The binder in this study, a nanobody, covers a patch of β-strands and adjoining loops on a peptidase C51 domain-containing protein from Astrithrvirus. The patch mixes hydrophobic side chains with polar and positively charged ones. All structures and effects on binding are computed estimates, and none has been tested experimentally.

Target sequence: MMHDKAAEYIGINAERKRGLMNYYNENCARFVKPSRRYYIKDGDNWCAMFTSVIANMYGLSPDQFPYEVSVGEQVKLARQMGIYTANMELAKPDDLIIFDWQGVNGWPDHVGFIKEIKNGVITTIEGNYKGTVGGRIIAMNSKFINGVIRL

Starting nanobody: QVQLQESGGGLVQAGGSLRLSCAASGGTSSIIYMAWFRQAPGKAREFAAGIYWISGSTDYEDSVKGRFTISRDNAKNTMYLQMNSLKPEDTAVYYCAAIRDGGSFFLFIEENYDYWGKGTQVTVSS

Backbone model:
Amino acid sequence: MMHDKAAEYIGINAERKRGLMNYYNENCARFVKPSRRYYIKDGDNWCAMFTSVIANMYGLSPDQFPYEVSVGEQVKLARQMGIYTANMELAKPDDLIIFDWQGVNGWPDHVGFIKEIKNGVITTIEGNYKGTVGGRIIAMNSKFINGVIRL
Amino acid sequence: QVQLQESGGGLVQAGGSLRLSCAASGGTSSIIYMAWFRQAPGKAREFAAGIYWISGSTDYEDSVKGRFTISRDNAKNTMYLQMNSLKPEDTAVYYCAAIRDGGSFFLFIEENYDYWGKGTQVTVSS
């Protein structure tokens, strides 16, 4: 599953993070329309890039996955593709979970893979978690969840 | 901020029982997981038992499994540790700890806990 592939990167150092950024620029950025295409740089937020890299390594086409480096733009694309939902009851492992840590503005600011949903608790694997690949536990009804991208 | 207060520690003979309590206050609706860590003299502080606040699902370190039972009372915002068949090696300071909603899923690592109590001493004499 994609979250298993993502978990292989837990705890990576800066050199390996740069390797993922190079992978994105070489293999994923070309799927973004030219007017939005951006080559990610060291120092950029990279959680959406990480999801795109894992999806590409897993073999998802741009018809199946919203390739992007921006969480907000990734969600916009997912809405256009008809695969976004705020209904957490539809969430499954390997879906992208979308966060809004800033709260009431409704603008999404972080993304990760769902690893497990059990007894109302979601476990994730995320890029740019405290500067590396990590994961969190979060309540399924948490106010911090914006929604999911169904993959 | 969330505050945690342990109680129920003391001196007990081997084979005996104690029940620890950890009362949580101050914004406790943000807590997703609570745990007991223990620190024996001269040793690192280690995970002993934990509980998911919403589901009640539990985790136990192997050396306490079958002897310790963790539980919670959500109405009182209180976690309990029932310790039975106590052994001298259970002698330690026991700390209550909590992870907030969205905290790390590496539950056995003390550095991933957001809130800590001051600890309560448990001494098991032979």

Numbering is sequential along each chain and follows no antibody scheme. Every change is to the binder, and each design is built on and compared with the current lead, initially the starting nanobody.

## Design 1

The changes are p.Ile32Phe + p.Phe105Met. Ile32, in CDR1, rests against target Ile137 and Ile138. Phe105, in CDR3, covers target Thr123, Ile125, Gly135 and Arg136, and shares a backbone hydrogen bond with Gly135.

The design ranks far lower, and no reliable complex emerges. An aromatic ring may be too bulky at 32, though either change could be responsible.

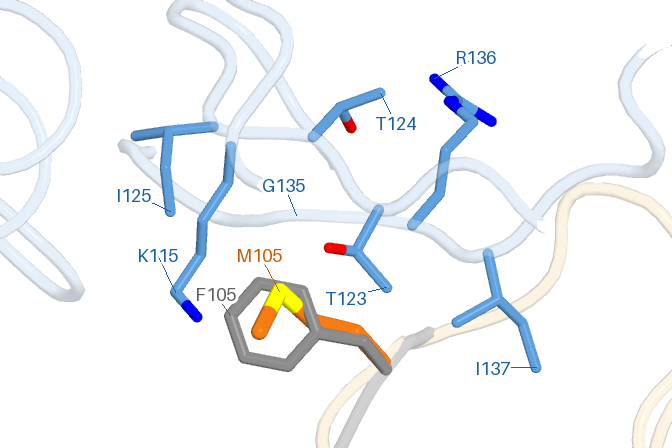
The p.Phe105Met change near target Thr123, Ile125 and Arg136, with the old side chain gray, the new one orange and target residues blue. Only one of the repeated predictions is pictured each time, with dashes for its possible hydrogen bonds; a bond that most other predictions lack is treated as absent in the text.

## Design 2

With p.Ile32Asp + p.Phe105Glu, the same two residues, which touch target isoleucines, become acids.

Predicted affinity falls sharply, and the binder's placement is uncertain. Burying charges against hydrocarbon is probably costly.

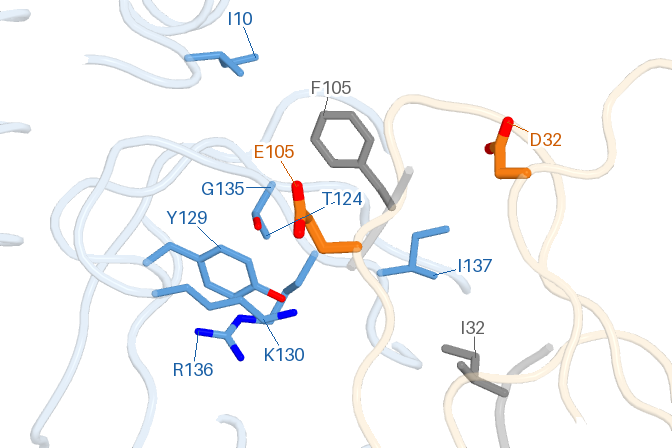
Close-up of p.Ile32Asp + p.Phe105Glu with target Gly135, Arg136 and Ile137.

## Design 3

In CDR3, p.Asp101Phe + p.Gly102Lys replaces two neighbors. Asp101 touches target Ile138 and hydrogen-bonds to Ser142 and the Ala139 backbone. The Gly102 backbone bonds to target Arg136 and Ile137.

Predicted binding is greatly reduced, with no dependable pose. Phenylalanine cannot make aspartate's side-chain hydrogen bonds, and lysine may crowd the target strand.

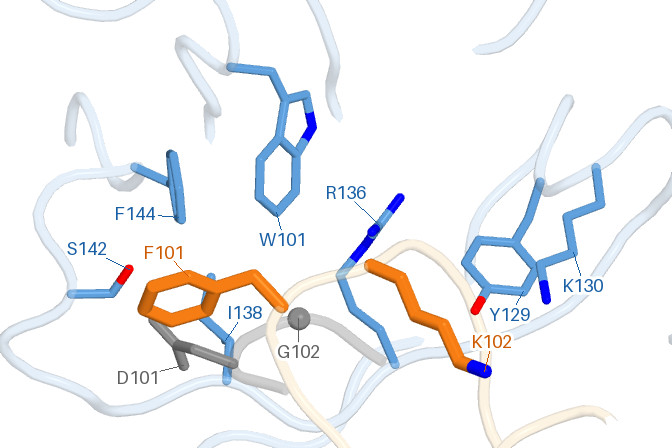
The p.Asp101Phe + p.Gly102Lys variant laid onto the earlier design's pose, near target Arg136, Ile138 and Ser142.

## Design 4

Next comes p.Ile32Leu + p.Ser55Gly. Ile32 contacts target Ile137 and Ile138, while Ser55, in CDR2, lies against target Asn119.

This design ranks higher and becomes the current lead. Leu32 keeps both isoleucine contacts and adds target Val121. Gly55 only grazes Asn119, which now hydrogen-bonds to binder Ser57. Binder Ile99 gains contact with target Ile137, while binder Asp101 loses its contact with Ile138. A better hydrophobic fit and a more adaptable CDR2 could both contribute.

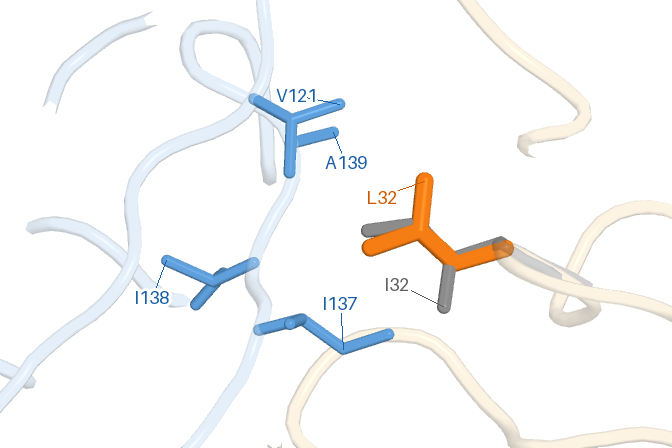
The p.Ile32Leu change beside target Val121, Ile137, Ile138 and Ala139.

## Design 5

The pair p.Ile99Trp + p.Asp101Ser alters CDR3. Ile99 meets target Ile137, and Asp101 bonds to target Ala139 and Ser142.

Predicted affinity drops steeply, and the complex cannot be modeled with confidence. Tryptophan may not fit, and serine may be too short to replace aspartate's bonds.

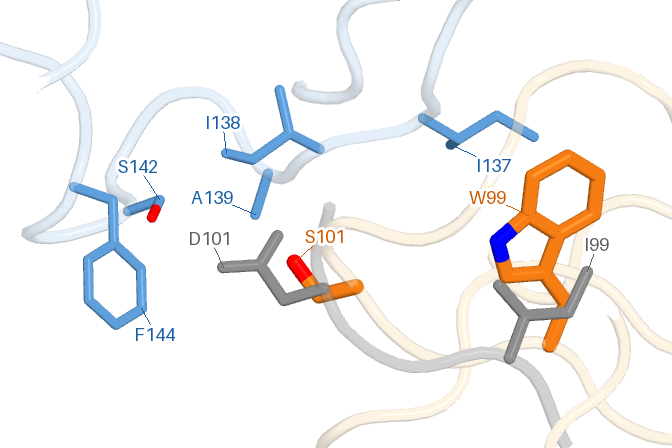
Close-up of p.Ile99Trp + p.Asp101Ser with target Ile137, Ala139 and Ser142.

## Design 6

In CDR2, p.Gly55Asn + p.Ser57Tyr changes both residues near target Asn119. Gly55 brushes it, and Ser57 hydrogen-bonds to it.

The result ranks lower. Asn55 contacts Asn119 and bonds to its backbone, while Tyr57 leans on target Lys118. These gains may not repay the loss of serine's bond or glycine's flexibility.

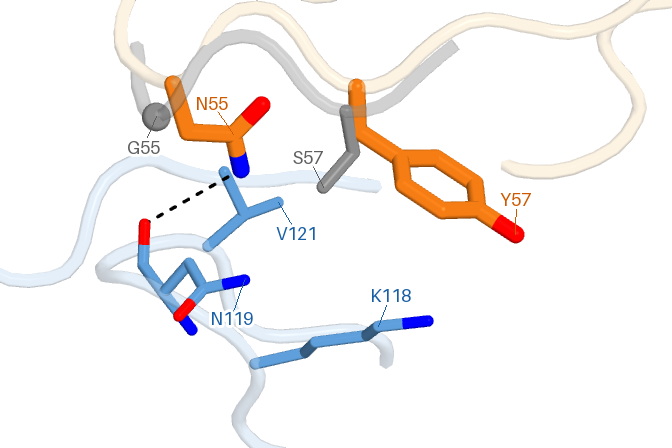
The p.Gly55Asn + p.Ser57Tyr changes near target Lys118 and Asn119.

## Design 7

Here the changes are p.Gly103Ser + p.Phe105Trp. Gly103 pairs backbone to backbone with target Ile137, and Phe105 spans target Thr123, Ile125, Gly135 and Arg136.

Predicted binding is much reduced, although both positions keep their backbone bonds. Trp105 exchanges target Ile125 for Ile10 and bonds to the Thr124 backbone. Binder Ile99 leaves target Ile137, and binder Asp101 regains Ile138. The added bulk may shift the loop unfavorably.

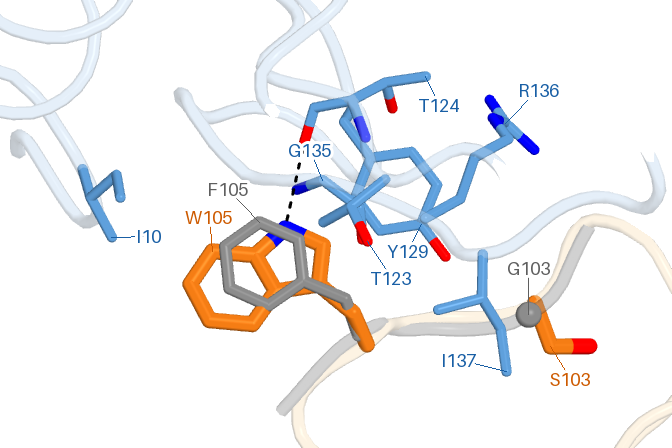
Close-up of p.Gly103Ser + p.Phe105Trp with target Ile10, Thr124, Gly135 and Ile137.

## Design 8

The changes p.Tyr33Phe + p.Leu107Tyr affect a CDR1 residue and a CDR3 residue that each lightly touch target Ile137.

Predicted affinity falls. Phe33 remains marginal, Tyr107 finds no lasting partner, and binder Phe105 gains contact with Ile137. These small shifts do not clearly explain the decline.

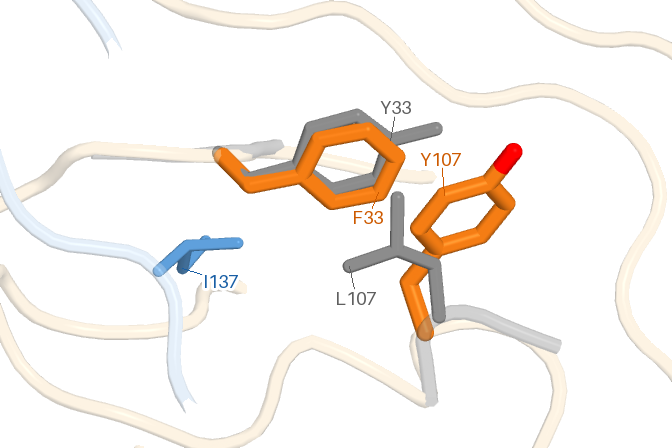
The p.Tyr33Phe + p.Leu107Tyr changes around target Ile137.

## Design 9

This design carries p.Phe105Leu + p.Asn112Glu. Phe105 lies across target Thr123, Ile125, Gly135 and Arg136, whereas Asn112, later in CDR3, has no stable target contact.

Predicted binding is improved, and the current lead takes on both changes. Leu105 gives up Thr123 and Ile125 but retains Gly135, Arg136 and the backbone bond. Glu112 forms a salt bridge with target Lys130. That charge pair is a plausible source of the gain, though it is not tested alone.

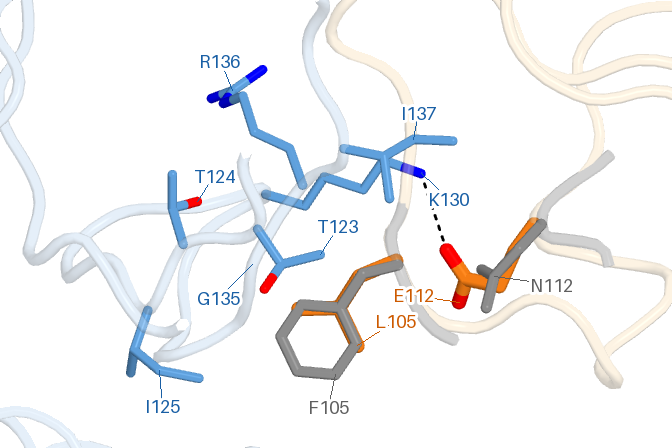
Close-up of p.Phe105Leu + p.Asn112Glu with target Lys130, Gly135 and Arg136.

## Design 10

In p.Arg100Lys + p.Leu105Ala, both side chains shrink. Arg100 sits near the like-charged target Arg136, and Leu105 contacts target Gly135 and Arg136.

Predicted binding is essentially unchanged, so the current lead stays. Lys100 skims target Ile137, Ala105 preserves leucine's contacts and backbone bond, and binder Phe106 picks up target Gly134. Position 105 may matter mainly for its backbone, unless the two changes offset each other.

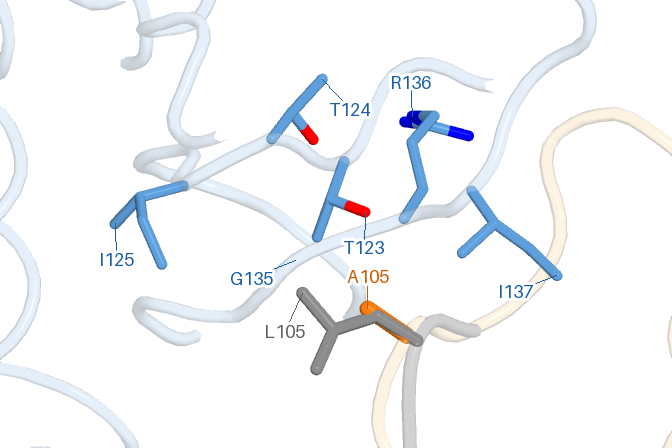
The p.Leu105Ala change beside target Gly135 and Arg136.

## Design 11

Two glycines gain side chains in p.Gly102Leu + p.Gly103Ala. Both hydrogen-bond to the backbone of target Ile137, and Gly102 also bonds to target Arg136.

The design ranks much lower, without a trustworthy pose. Such close backbone pairing may leave little room for side chains, or require a conformation that favors glycine.

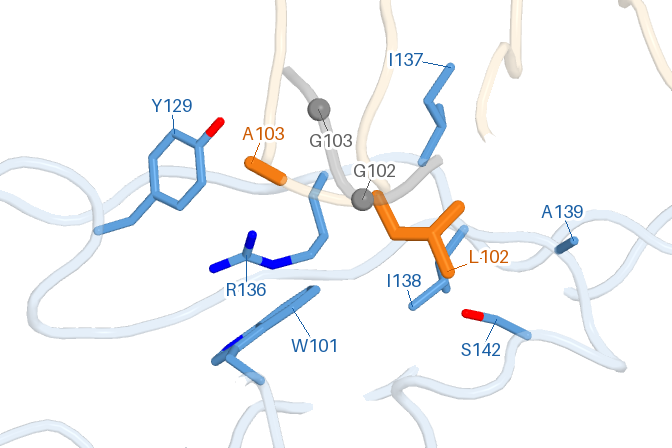
The p.Gly102Leu + p.Gly103Ala variant laid onto the earlier design's pose, near target Tyr129, Arg136 and Ile137.

## Design 12

The changes p.Phe108Lys + p.Ile109Thr replace two hydrophobic CDR3 residues, neither of which consistently touches the target.

Predicted affinity rises, making this the current lead. Lys108 and Thr109 also stay clear of the target, so contacts do not explain the gain. Polar residues may suit an exposed part of the loop better.

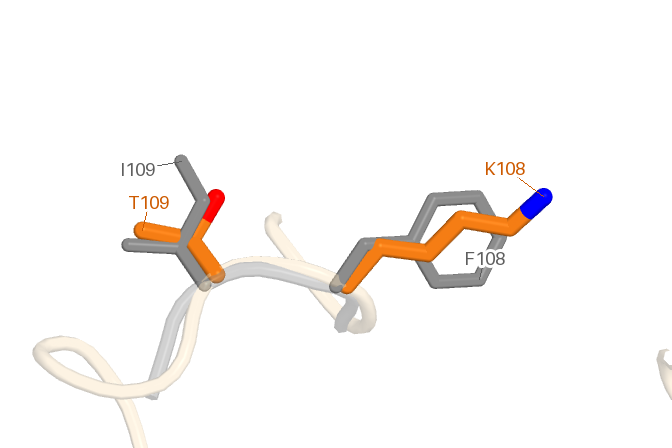
Close-up of p.Phe108Lys + p.Ile109Thr, with no target residue near enough to be drawn.

## Design 13

With p.Gly55Leu + p.Gly102Trp, large side chains replace Gly55, at the edge of target Asn119, and Gly102, bonded to target Arg136 and Ile137.

Predicted binding is severely reduced, and no clear binding arrangement is found. Crowding at 102 would fit designs 3 and 11, but Leu55 may share the blame.

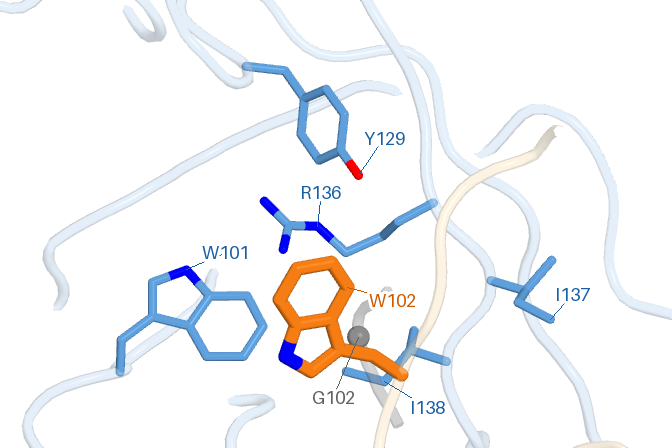
The p.Gly102Trp change near target Tyr129, Arg136 and Ile137.

## Design 14

The next pair is p.Ile54Leu + p.Ser104Asn. In the current lead, CDR2's Ile54 touches target Gly120 and Val121, and the Ser104 backbone bonds to target Tyr129.

This design ranks far lower. Leu54 keeps the same partners, and Asn104 keeps the bond while adding contact with Tyr129. The contacts offer no explanation for so large a drop.

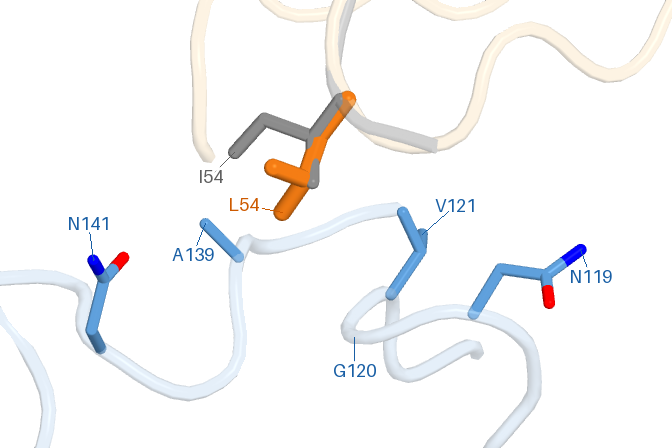
The p.Ile54Leu change beside target Gly120 and Val121.

## Design 15

In p.Tyr52Lys + p.Gly103Pro, the outgoing CDR2 tyrosine lies against target Val121 and Ile137, and the glycine pairs with the Ile137 backbone.

Predicted affinity falls a long way, leaving the pose unresolved. Lysine brings charge to a hydrophobic patch, while proline restricts the backbone and has no amide hydrogen to donate. Either could disrupt the interface.

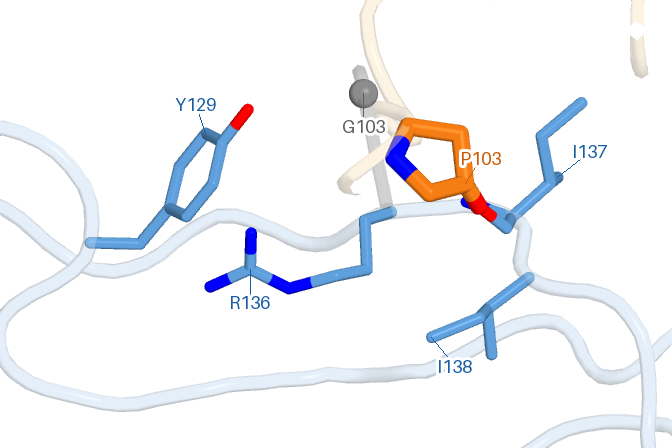
The p.Gly103Pro change near target Arg136, Ile137 and Ile138.

## Design 16

The combination p.Leu32Ile + p.Gly103Ser restores the original residue at 32 and revisits 103. Leu32 now touches target Val121, Ile137, Ile138 and Ala139, and Gly103 bonds to the Ile137 backbone.

Predicted binding is strongly reduced, although the new residues keep all these contacts. Binder Arg100 is no longer close to target Arg136. As in design 7, binder Ile99 loses target Ile137 and binder Asp101 regains Ile138. The repeated pattern suggests that Ser103 displaces the loop, but Ile32 may also contribute.

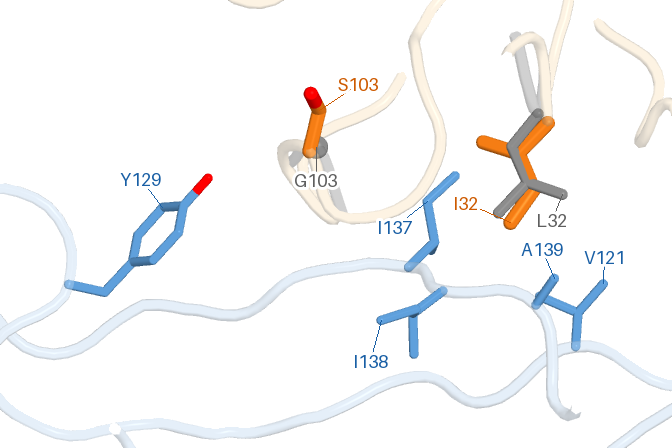
Close-up of p.Leu32Ile + p.Gly103Ser with target Val121, Ile137 and Ile138.

## What the predictions favor

Design 12 is the best overall, ranking far higher than the start with a confidently modeled interface. It carries p.Ile32Leu + p.Ser55Gly + p.Phe105Leu + p.Phe108Lys + p.Ile109Thr + p.Asn112Glu.

Final nanobody: QVQLQESGGGLVQAGGSLRLSCAASGGTSSILYMAWFRQAPGKAREFAAGIYWIGGSTDYEDSVKGRFTISRDNAKNTMYLQMNSLKPEDTAVYYCAAIRDGGSLFLKTEEEYDYWGKGTQVTVSS

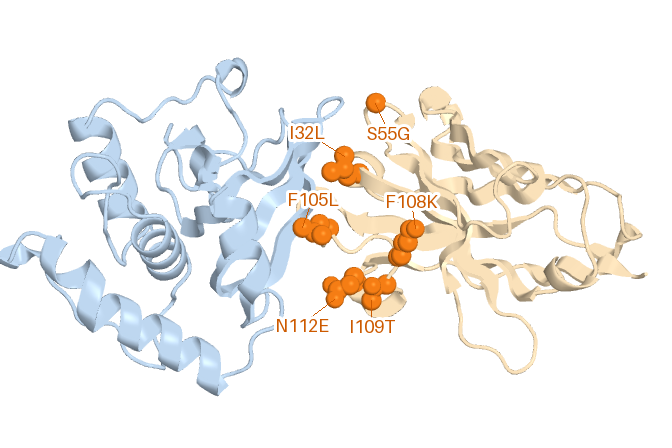
The whole final complex, with the target pale blue, the binder pale orange and the side chains that differ from the start as orange spheres.

Because the changes come in pairs, preferences at single positions remain inferences. The predictions favor a CDR3 backbone lying close along target Gly135 to Ile137, with glycines at binder positions 102 and 103. Beside them, Asp101 bonds to target Ala139 and Ser142, and Ser104 to target Tyr129. Leucine or alanine appears sufficient at 105.

The hydrophobic patch around target Val121, Ile137 and Ile138 is best served by binder Leu32, Tyr52, Ile54, Ile99 and Leu107, while binder Phe106 covers target Ile10. At the margins, the favored binder has Gly55 and Ser57 near target Asn119, an acid at 112 facing target Lys130, and polar residues at 108 and 109.

The models argue against replacing either CDR3 glycine, removing Asp101, or putting charge or larger rings against the hydrophobic patch. Even conservative swaps at 54 and 104, made together, are predicted to cost a great deal.